# Designing a minibinder for an AraC family regulator

The target is an AraC family transcriptional regulator from Bacteroidota.

Target sequence: MMVSDTTVQQAAKYILENLDRRGLSVHEVARAVYISERQFYRHLKKTTGMTPYLFIQKIRLQEAKHLADEKAVDSIEELARSVGYTRADHFVHLFSRKFGRHPQDILDS

Starting binder: GLVEAVKKFLKSVIESFKKILKAIPDEEDRDKAAQALDDINDRVGIIVEDIIKATDDPETKRRLKEALREFNKRFDDLME

In silico complex, binder last:
Amino acid sequence: MMVSDTTVQQAAKYILENLDRRGLSVHEVARAVYISERQFYRHLKKTTGMTPYLFIQKIRLQEAKHLADEKAVDSIEELARSVGYTRADHFVHLFSRKFGRHPQDILDS
Amino acid sequence: GLVEAVKKFLKSVIESFKKILKAIPDEEDRDKAAQALDDINDRVGIIVEDIIKATDDPETKRRLKEALREFNKRFDDLME
């Protein structure tokens, strides 16, 4: 099966459109762009240096940062849920680690 | 007591995750395992959150929240 230059972009688009689903999986993303999980793993690792698991996490956290900057949600709980995290405390840890700021501080700014 | 029991449970979960990941030599298979471990991590965290909600003593709540924060840190370190 052939993997094109646009496949990573298509995967990112699919992830962004389905972020709020806790069950969004590497298997589902690979299926959505019509490749095997193995092909997705290899292509993503080659082009971005990331595993599919970490790639999805990156996109979720980047969108969370965007929503926080725009004040698009009213609470950390809503922010976490909007990007597919069930547990706000785990989300806060990941977010803070990635961006160096607590998401509540951004919402309050 | 309750705090020590929860801390011991969480430490055991992290050690089990380490053993599972170490036992998988193929990087692609480890990434599949990472997704499954993330699901388990979420469920473990929900259990601890429910224990915290059922706890009336503020100091006990504080210590349980600290244990959960440490668990999150250790889990995230494993998944990097």
């Amino acid at each position: 099966m052939m993997v094109s230059d646009t496949t990573v972009q298509q995967a990112a688009k699919y992830i962004l459109e389905n972020l709020d689903r806790r069950g969004l999986s590497v298997h589902e993303v690979a299926r959505a762009v019509y490749i095997s999980e193995r092909q997705f793993y290899r292509h993503l690792k080659k082009t971005t240096g990331m595993t599919p698991y970490l790639f999805i996490q990156k996109i979720r956290l980047q969108e969370a940062k965007h929503l926080a900057d725009e004040k698009a949600v009213d609470s950390i709980e809503e922010l976490a849920r909007s990007v597919g995290y069930t547990r706000a405390d785990h989300f806060v840890h990941l977010f803070s680690r990635k961006f160096g700021r607590h998401p509540q501080d951004i919402l309050d700014s | 007591g309750l705090v020590e029991a929860v801390k011991k449970f969480l430490k055991s979960v992290i050690e089990s995750f380490k053993k599972i990941l170490k036992a998988i030599p193929d990087e692609e298979d480890r990434d599949k395992a990472a997704q499954a471990l993330d699901d388990i991590n979420d469920r473990v965290g929900i259990i601890v959150e429910d224990i915290i909600k059922a706890t009336d003593d503020p100091e006990t709540k504080r210590r349980l929240k600290e244990a959960l924060r440490e668990f999150n840190k250790r889990f995230d370190d494993l998944m990097e």

All structures here are computer models, and their effects on binding are predicted, not measured.

## The two ends of the interface

Trial 1 makes Q35Y and D76I in the starting binder, our first template. Gln35 hydrogen-bonds to the backbone of target Val26, and Asp76 rests on target His93, Leu94 and Arg97. With these in place, the binder appears to underperform the template. Tyr35 bonds to the target's Tyr53 backbone instead, and Ile76 adds target His90, but removing an acid beside Arg97 may cost more than that gains.

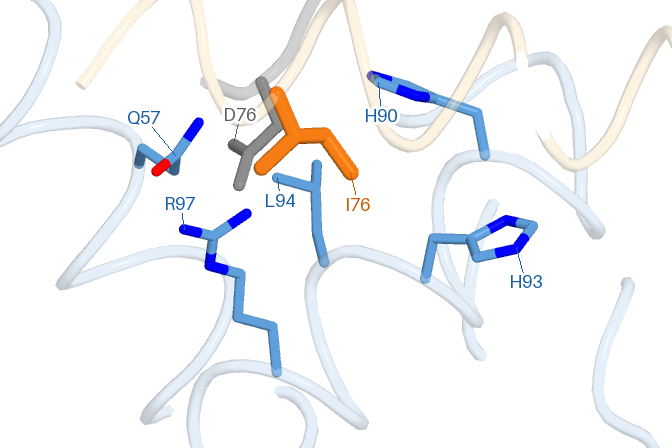
D76I near target His90, His93, Leu94 and Arg97, with the old side chain gray, the new one orange and target residues blue. Only one of the repeated predictions is pictured each time, with dashes for its possible hydrogen bonds; only those that persist from model to model count as bonds in the text.

Trial 2 combines E27F, E28G and D39S. Both glutamates touch target Tyr41, and Glu27, Glu28 and Asp39 engage target Lys45, Arg38 and Arg22, respectively. The variant's predicted binding is judged worse. Phe27 and Gly28 only graze Tyr41 and Ser39 has no lasting partner, so lost contact is the likely cause.

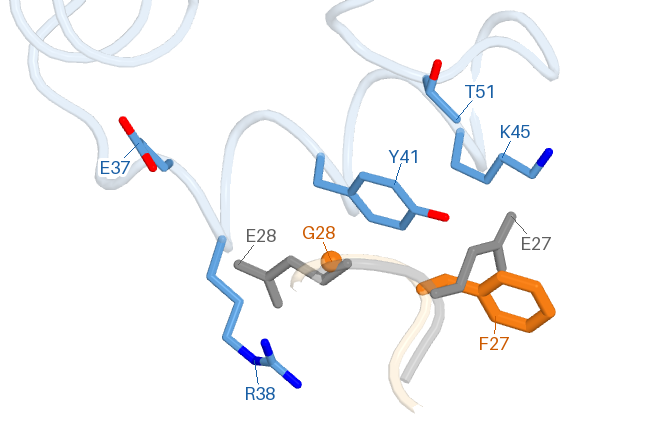
E28G and E27F near target Arg38, Tyr41 and Lys45.

Trial 3 applies E27Q and E28D to the same glutamates, plus D76P beside target His93. For predicted binding, the set is highly detrimental. No reliable complex emerges, so there are no contacts to interpret, though proline may disrupt the binder's third helix.

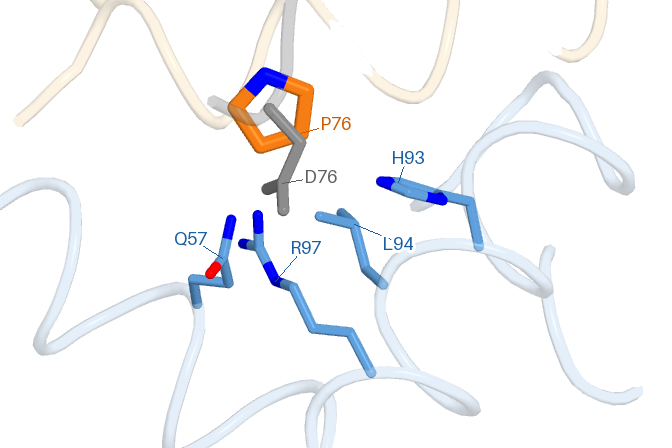
D76P near target His93, Leu94 and Arg97.

Trial 4 makes D39T, L68E and D77R. Asp39 and Asp77 form salt bridges with target Arg22 and Arg97, and Leu68 touches target Asp89. Together, these appear to strongly disfavor predicted binding. Both bridges disappear. Glu68 pairs with target Arg87 but sits near Asp89, while Arg77 skims Arg97, so like-charge repulsion probably contributes.

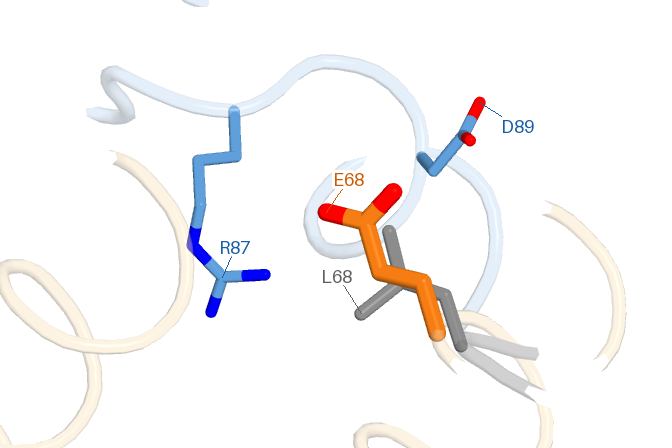
L68E near target Arg87 and Asp89.

Trial 5 pairs E28F with E80Q. Glu28 lies against target Arg38 and Tyr41, bonding to the Arg38 backbone, while Glu80 has no regular partner. This binder is predicted to outbind the template and takes its place. Phe28 covers target Glu37, Arg38 and Tyr41, Gln80 reaches target Arg97, and binder Asp26 gains a bridge to Arg38. The ring plausibly suits a shelf formed by a tyrosine and the carbon stems of two charged residues.

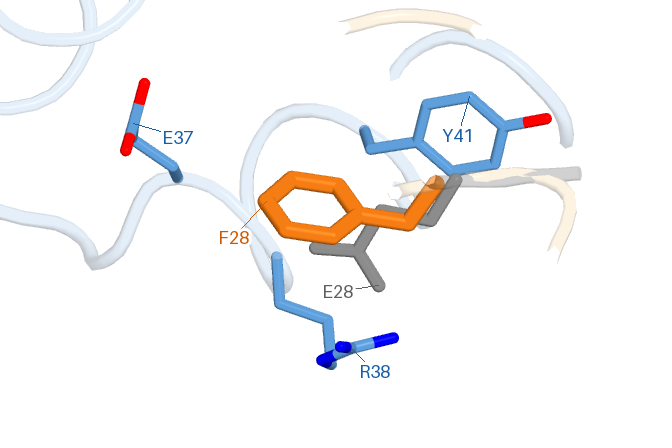
E28F near target Glu37, Arg38 and Tyr41.

Trial 6 introduces E27P, Q35E and M79V. Glu27 engages target Tyr41 and Lys45, Gln35 now leans on target Val26 and Tyr53, and Met79 also touches Tyr53. Predicted binding is judged better, making this the template. Glu35 adds target Ser25 and a bond to the Val26 backbone, Val79 keeps Tyr53, and binder Asp31 and Ala34 gain contacts with that tyrosine. Pro27 hardly meets the target, but proline is well tolerated at a helix start and may help seat the second helix.

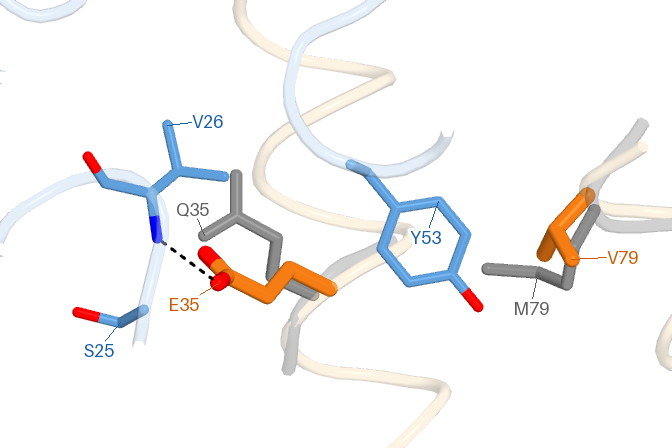
Q35E and M79V near target Ser25, Val26 and Tyr53.

## Around the target's His93 and Val26

Trial 7 makes K18R, I24T and K73R. Of the old residues, only Lys73 reliably touches the target, at His93. For predicted binding, the set is neutral, and the template stays. Arg73 keeps that contact and the other two stay outside the interface, so little changes.

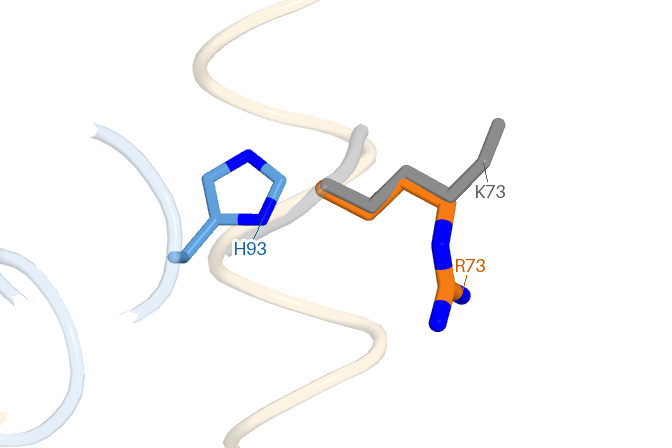
K73R beside target His93.

Trial 8 combines E35P, L68F and K73V. Glu35 spans target Ser25, Val26 and Tyr53, while Leu68 and Lys73 touch target Asp89 and His93. Together, these appear to weaken predicted binding greatly. Phe68 and Val73 keep their partners, but Pro35 retains only Tyr53, and binder Asn72 loses its bond to target Arg87. A proline inside the helix is a reasonable suspect.

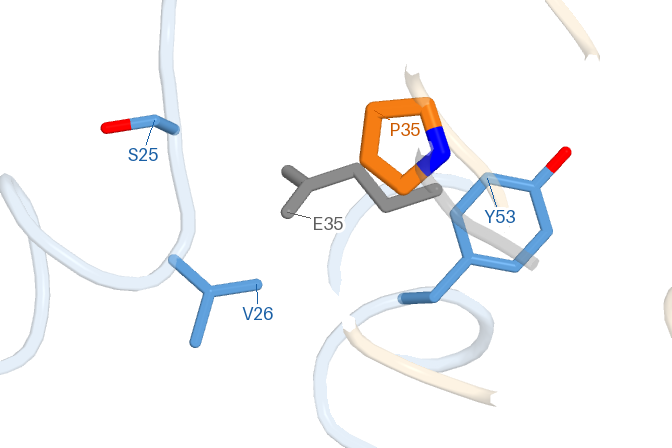
E35P near target Ser25, Val26 and Tyr53.

Trial 9 makes K32Y, K73T and F75D. Lys32 bridges to target Glu37, Lys73 touches target His93, and Phe75 rests on target His90. This binder is predicted to fall far short of the template. Thr73 gains contacts, but the Glu37 bridge disappears and Asp75 leaves His90. Swapping a large hydrophobic ring for a charge may unsettle the third helix.

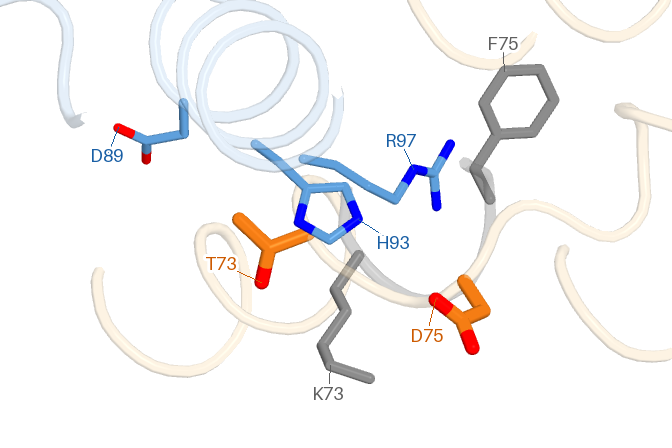
K73T and F75D near target Asp89, His93 and Arg97, with the old binder overlaid on the new pose.

## The target's Glu37 and Tyr41 patch

Trial 10 tries F28V, K32R and E35Q. Phe28 covers target Glu37, Arg38 and Tyr41, Lys32 pairs with Glu37, and Glu35 bonds to target Val26. Predicted binding is judged equivalent, so the template is kept. All those interactions survive, suggesting that position 28 can be nonpolar without being aromatic and that position 35 needs no charge.

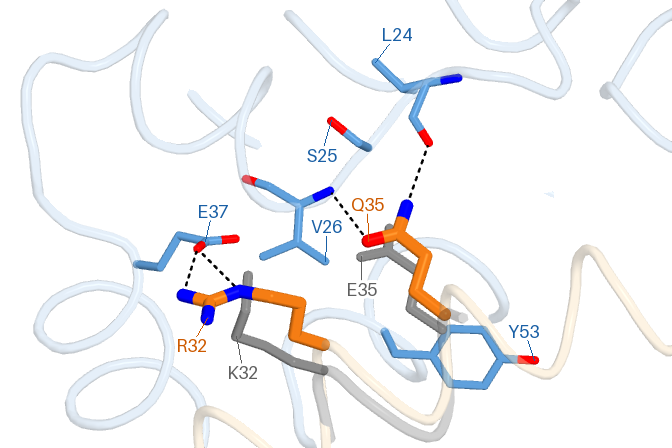
E35Q and K32R near target Val26, Glu37 and Tyr53.

Trial 11 makes F28Y, D29E and A34E. Phe28 occupies the same shelf, Asp29 bridges to target Arg38, and Ala34 sits against target Tyr53. For predicted binding, the combination is highly detrimental. Tyr28 adds a hydrogen bond to target Glu37 and Glu29 keeps the bridge, but Glu34 nearly loses Tyr53. A charge may be unwelcome against that ring.

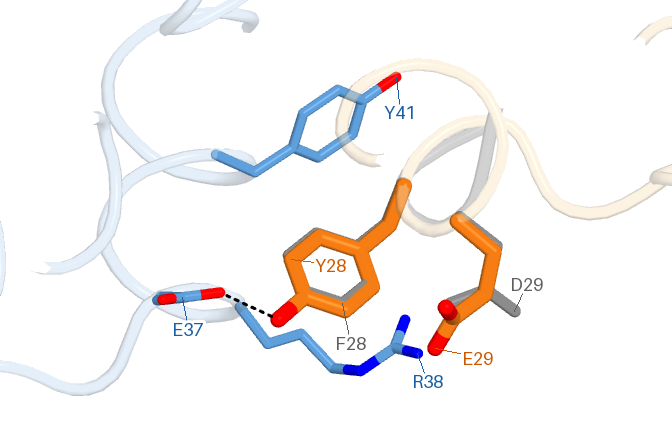
F28Y and D29E near target Glu37, Arg38 and Tyr41.

## The target's Arg87 and Asp89

Trial 12 brings I46D, E49N and E66A. Ile46 touches target Arg87, Glu49 lies close to the like-charged target Asp89, and Glu66 has no stable contact. Together, these appear to favor binding in the model, and the variant becomes the template. Asn49 hydrogen-bonds to Asp89, Asp46 stays against Arg87, and binder Asp42 gains a bridge to that arginine. Better charge matching is the likely reason, even though binder Arg43 now approaches target Arg22.

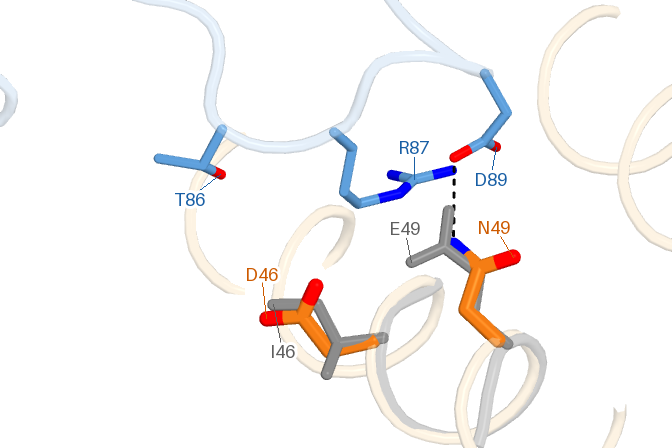
E49N and I46D near target Arg87 and Asp89.

Trial 13 pairs A34L with L68R, where the old residues touch target Tyr53 and Asp89. This binder is predicted to match the template, which remains unchanged. Leu34 keeps Tyr53 and Arg68 forms a bridge to Asp89, but binder Glu35 slips off Tyr53. Gain and loss may cancel.

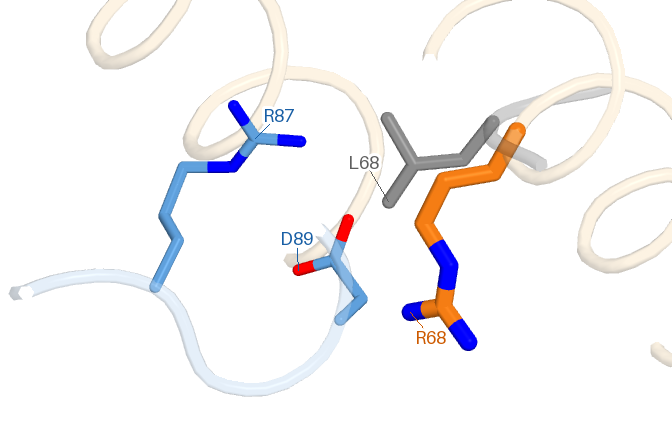
L68R near target Arg87 and Asp89.

Trial 14 makes D29A, N49S and F75L, replacing the partners of target Arg38, Asp89 and His90. Predicted binding is judged far worse. Ala29 and Leu75 have no persistent contact, and Ser49 only brushes Asp89. The smaller side chains seem unable to reach their partners.

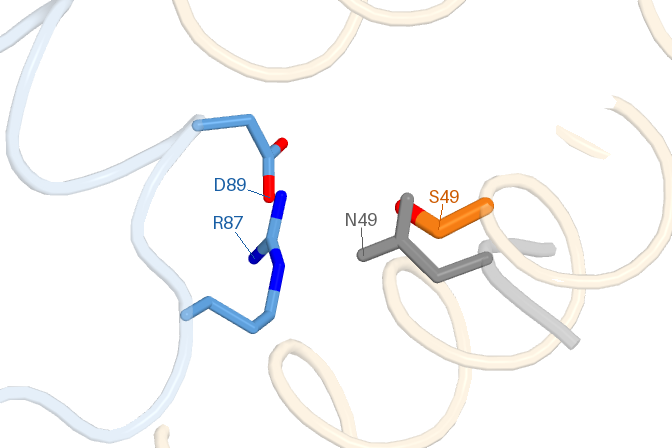
N49S near target Arg87 and Asp89.

## The target's Arg38, Tyr41 and Thr51

Trial 15 combines F28W and D29E. Phe28 covers its shelf, and Asp29 pairs with target Arg38. For predicted binding, the pair is detrimental. Trp28 keeps the shelf and bonds to the backbone of target Glu37, but Glu29 loses the bridge. Since Glu29 holds that bridge beside Tyr28, the bulkier indole may be interfering.

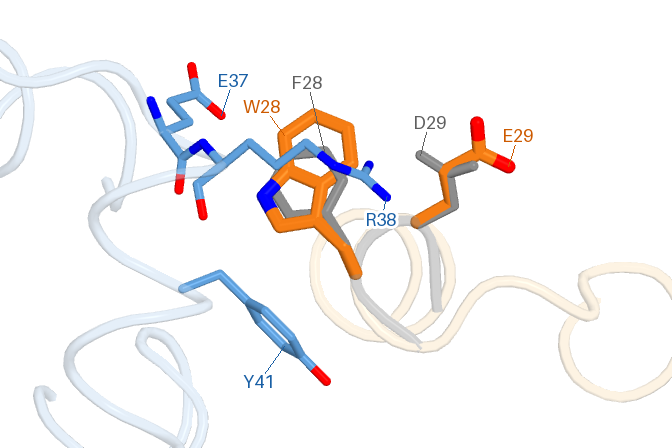
F28W and D29E near target Glu37, Arg38 and Tyr41.

Trial 16 makes D31G, D46N and L68I. Asp31 touches target Tyr41 and hydrogen-bonds to target Thr51 and the Tyr53 backbone, while Asp46 and Leu68 meet target Arg87 and Asp89. Together, these appear to disfavor predicted binding. Asn46 keeps Arg87 and Ile68 retains only glancing contacts. Gly31 loses everything Asp31 held, probably the main cost.

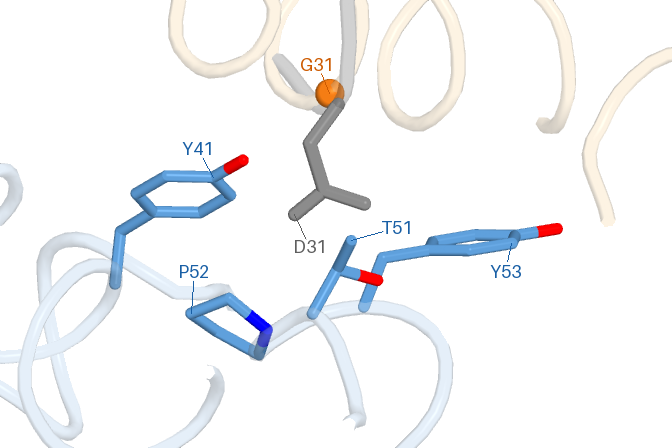
D31G near target Tyr41, Thr51, Pro52 and Tyr53.

## The whole interface

The best design is the template from trial 12, carrying E27P, E28F, Q35E, I46D, E49N, E66A, M79V and E80Q. It is predicted to bind far better than the starting binder, with a confidently modelled interface.

Final binder: GLVEAVKKFLKSVIESFKKILKAIPDPFDRDKAAEALDDINDRVGDIVNDIIKATDDPETKRRLKAALREFNKRFDDLVQ

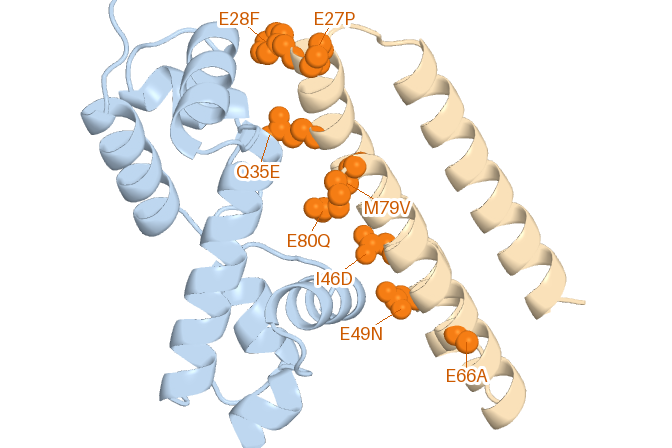
The final complex, with the target pale blue, the binder pale orange and changed side chains as orange spheres.

Every trial changes several residues, so individual preferences are inferences. On the binder's second helix, the predictions favor Phe or Val at 28 over target Tyr41, Asp29 toward target Arg38, and Lys or Arg at 32 toward target Glu37. They also favor Asp31 bonding to target Thr51 and Tyr53, a nonpolar residue at 34 against Tyr53, and Glu or Gln at 35 by target Val26.

Farther along, they favor acids at binder positions 42 and 46 around target Arg87, and a neutral amide at 49 for target Asp89. The third helix does best with Asn72 bonding to both, Phe75 on target His90, and aspartates at 76 and 77 near target Arg97.

The predictions argue against mid-helix prolines, like charges facing target Asp89 or Arg97, a charge at binder position 34, and shrinking the side chains that reach across the interface.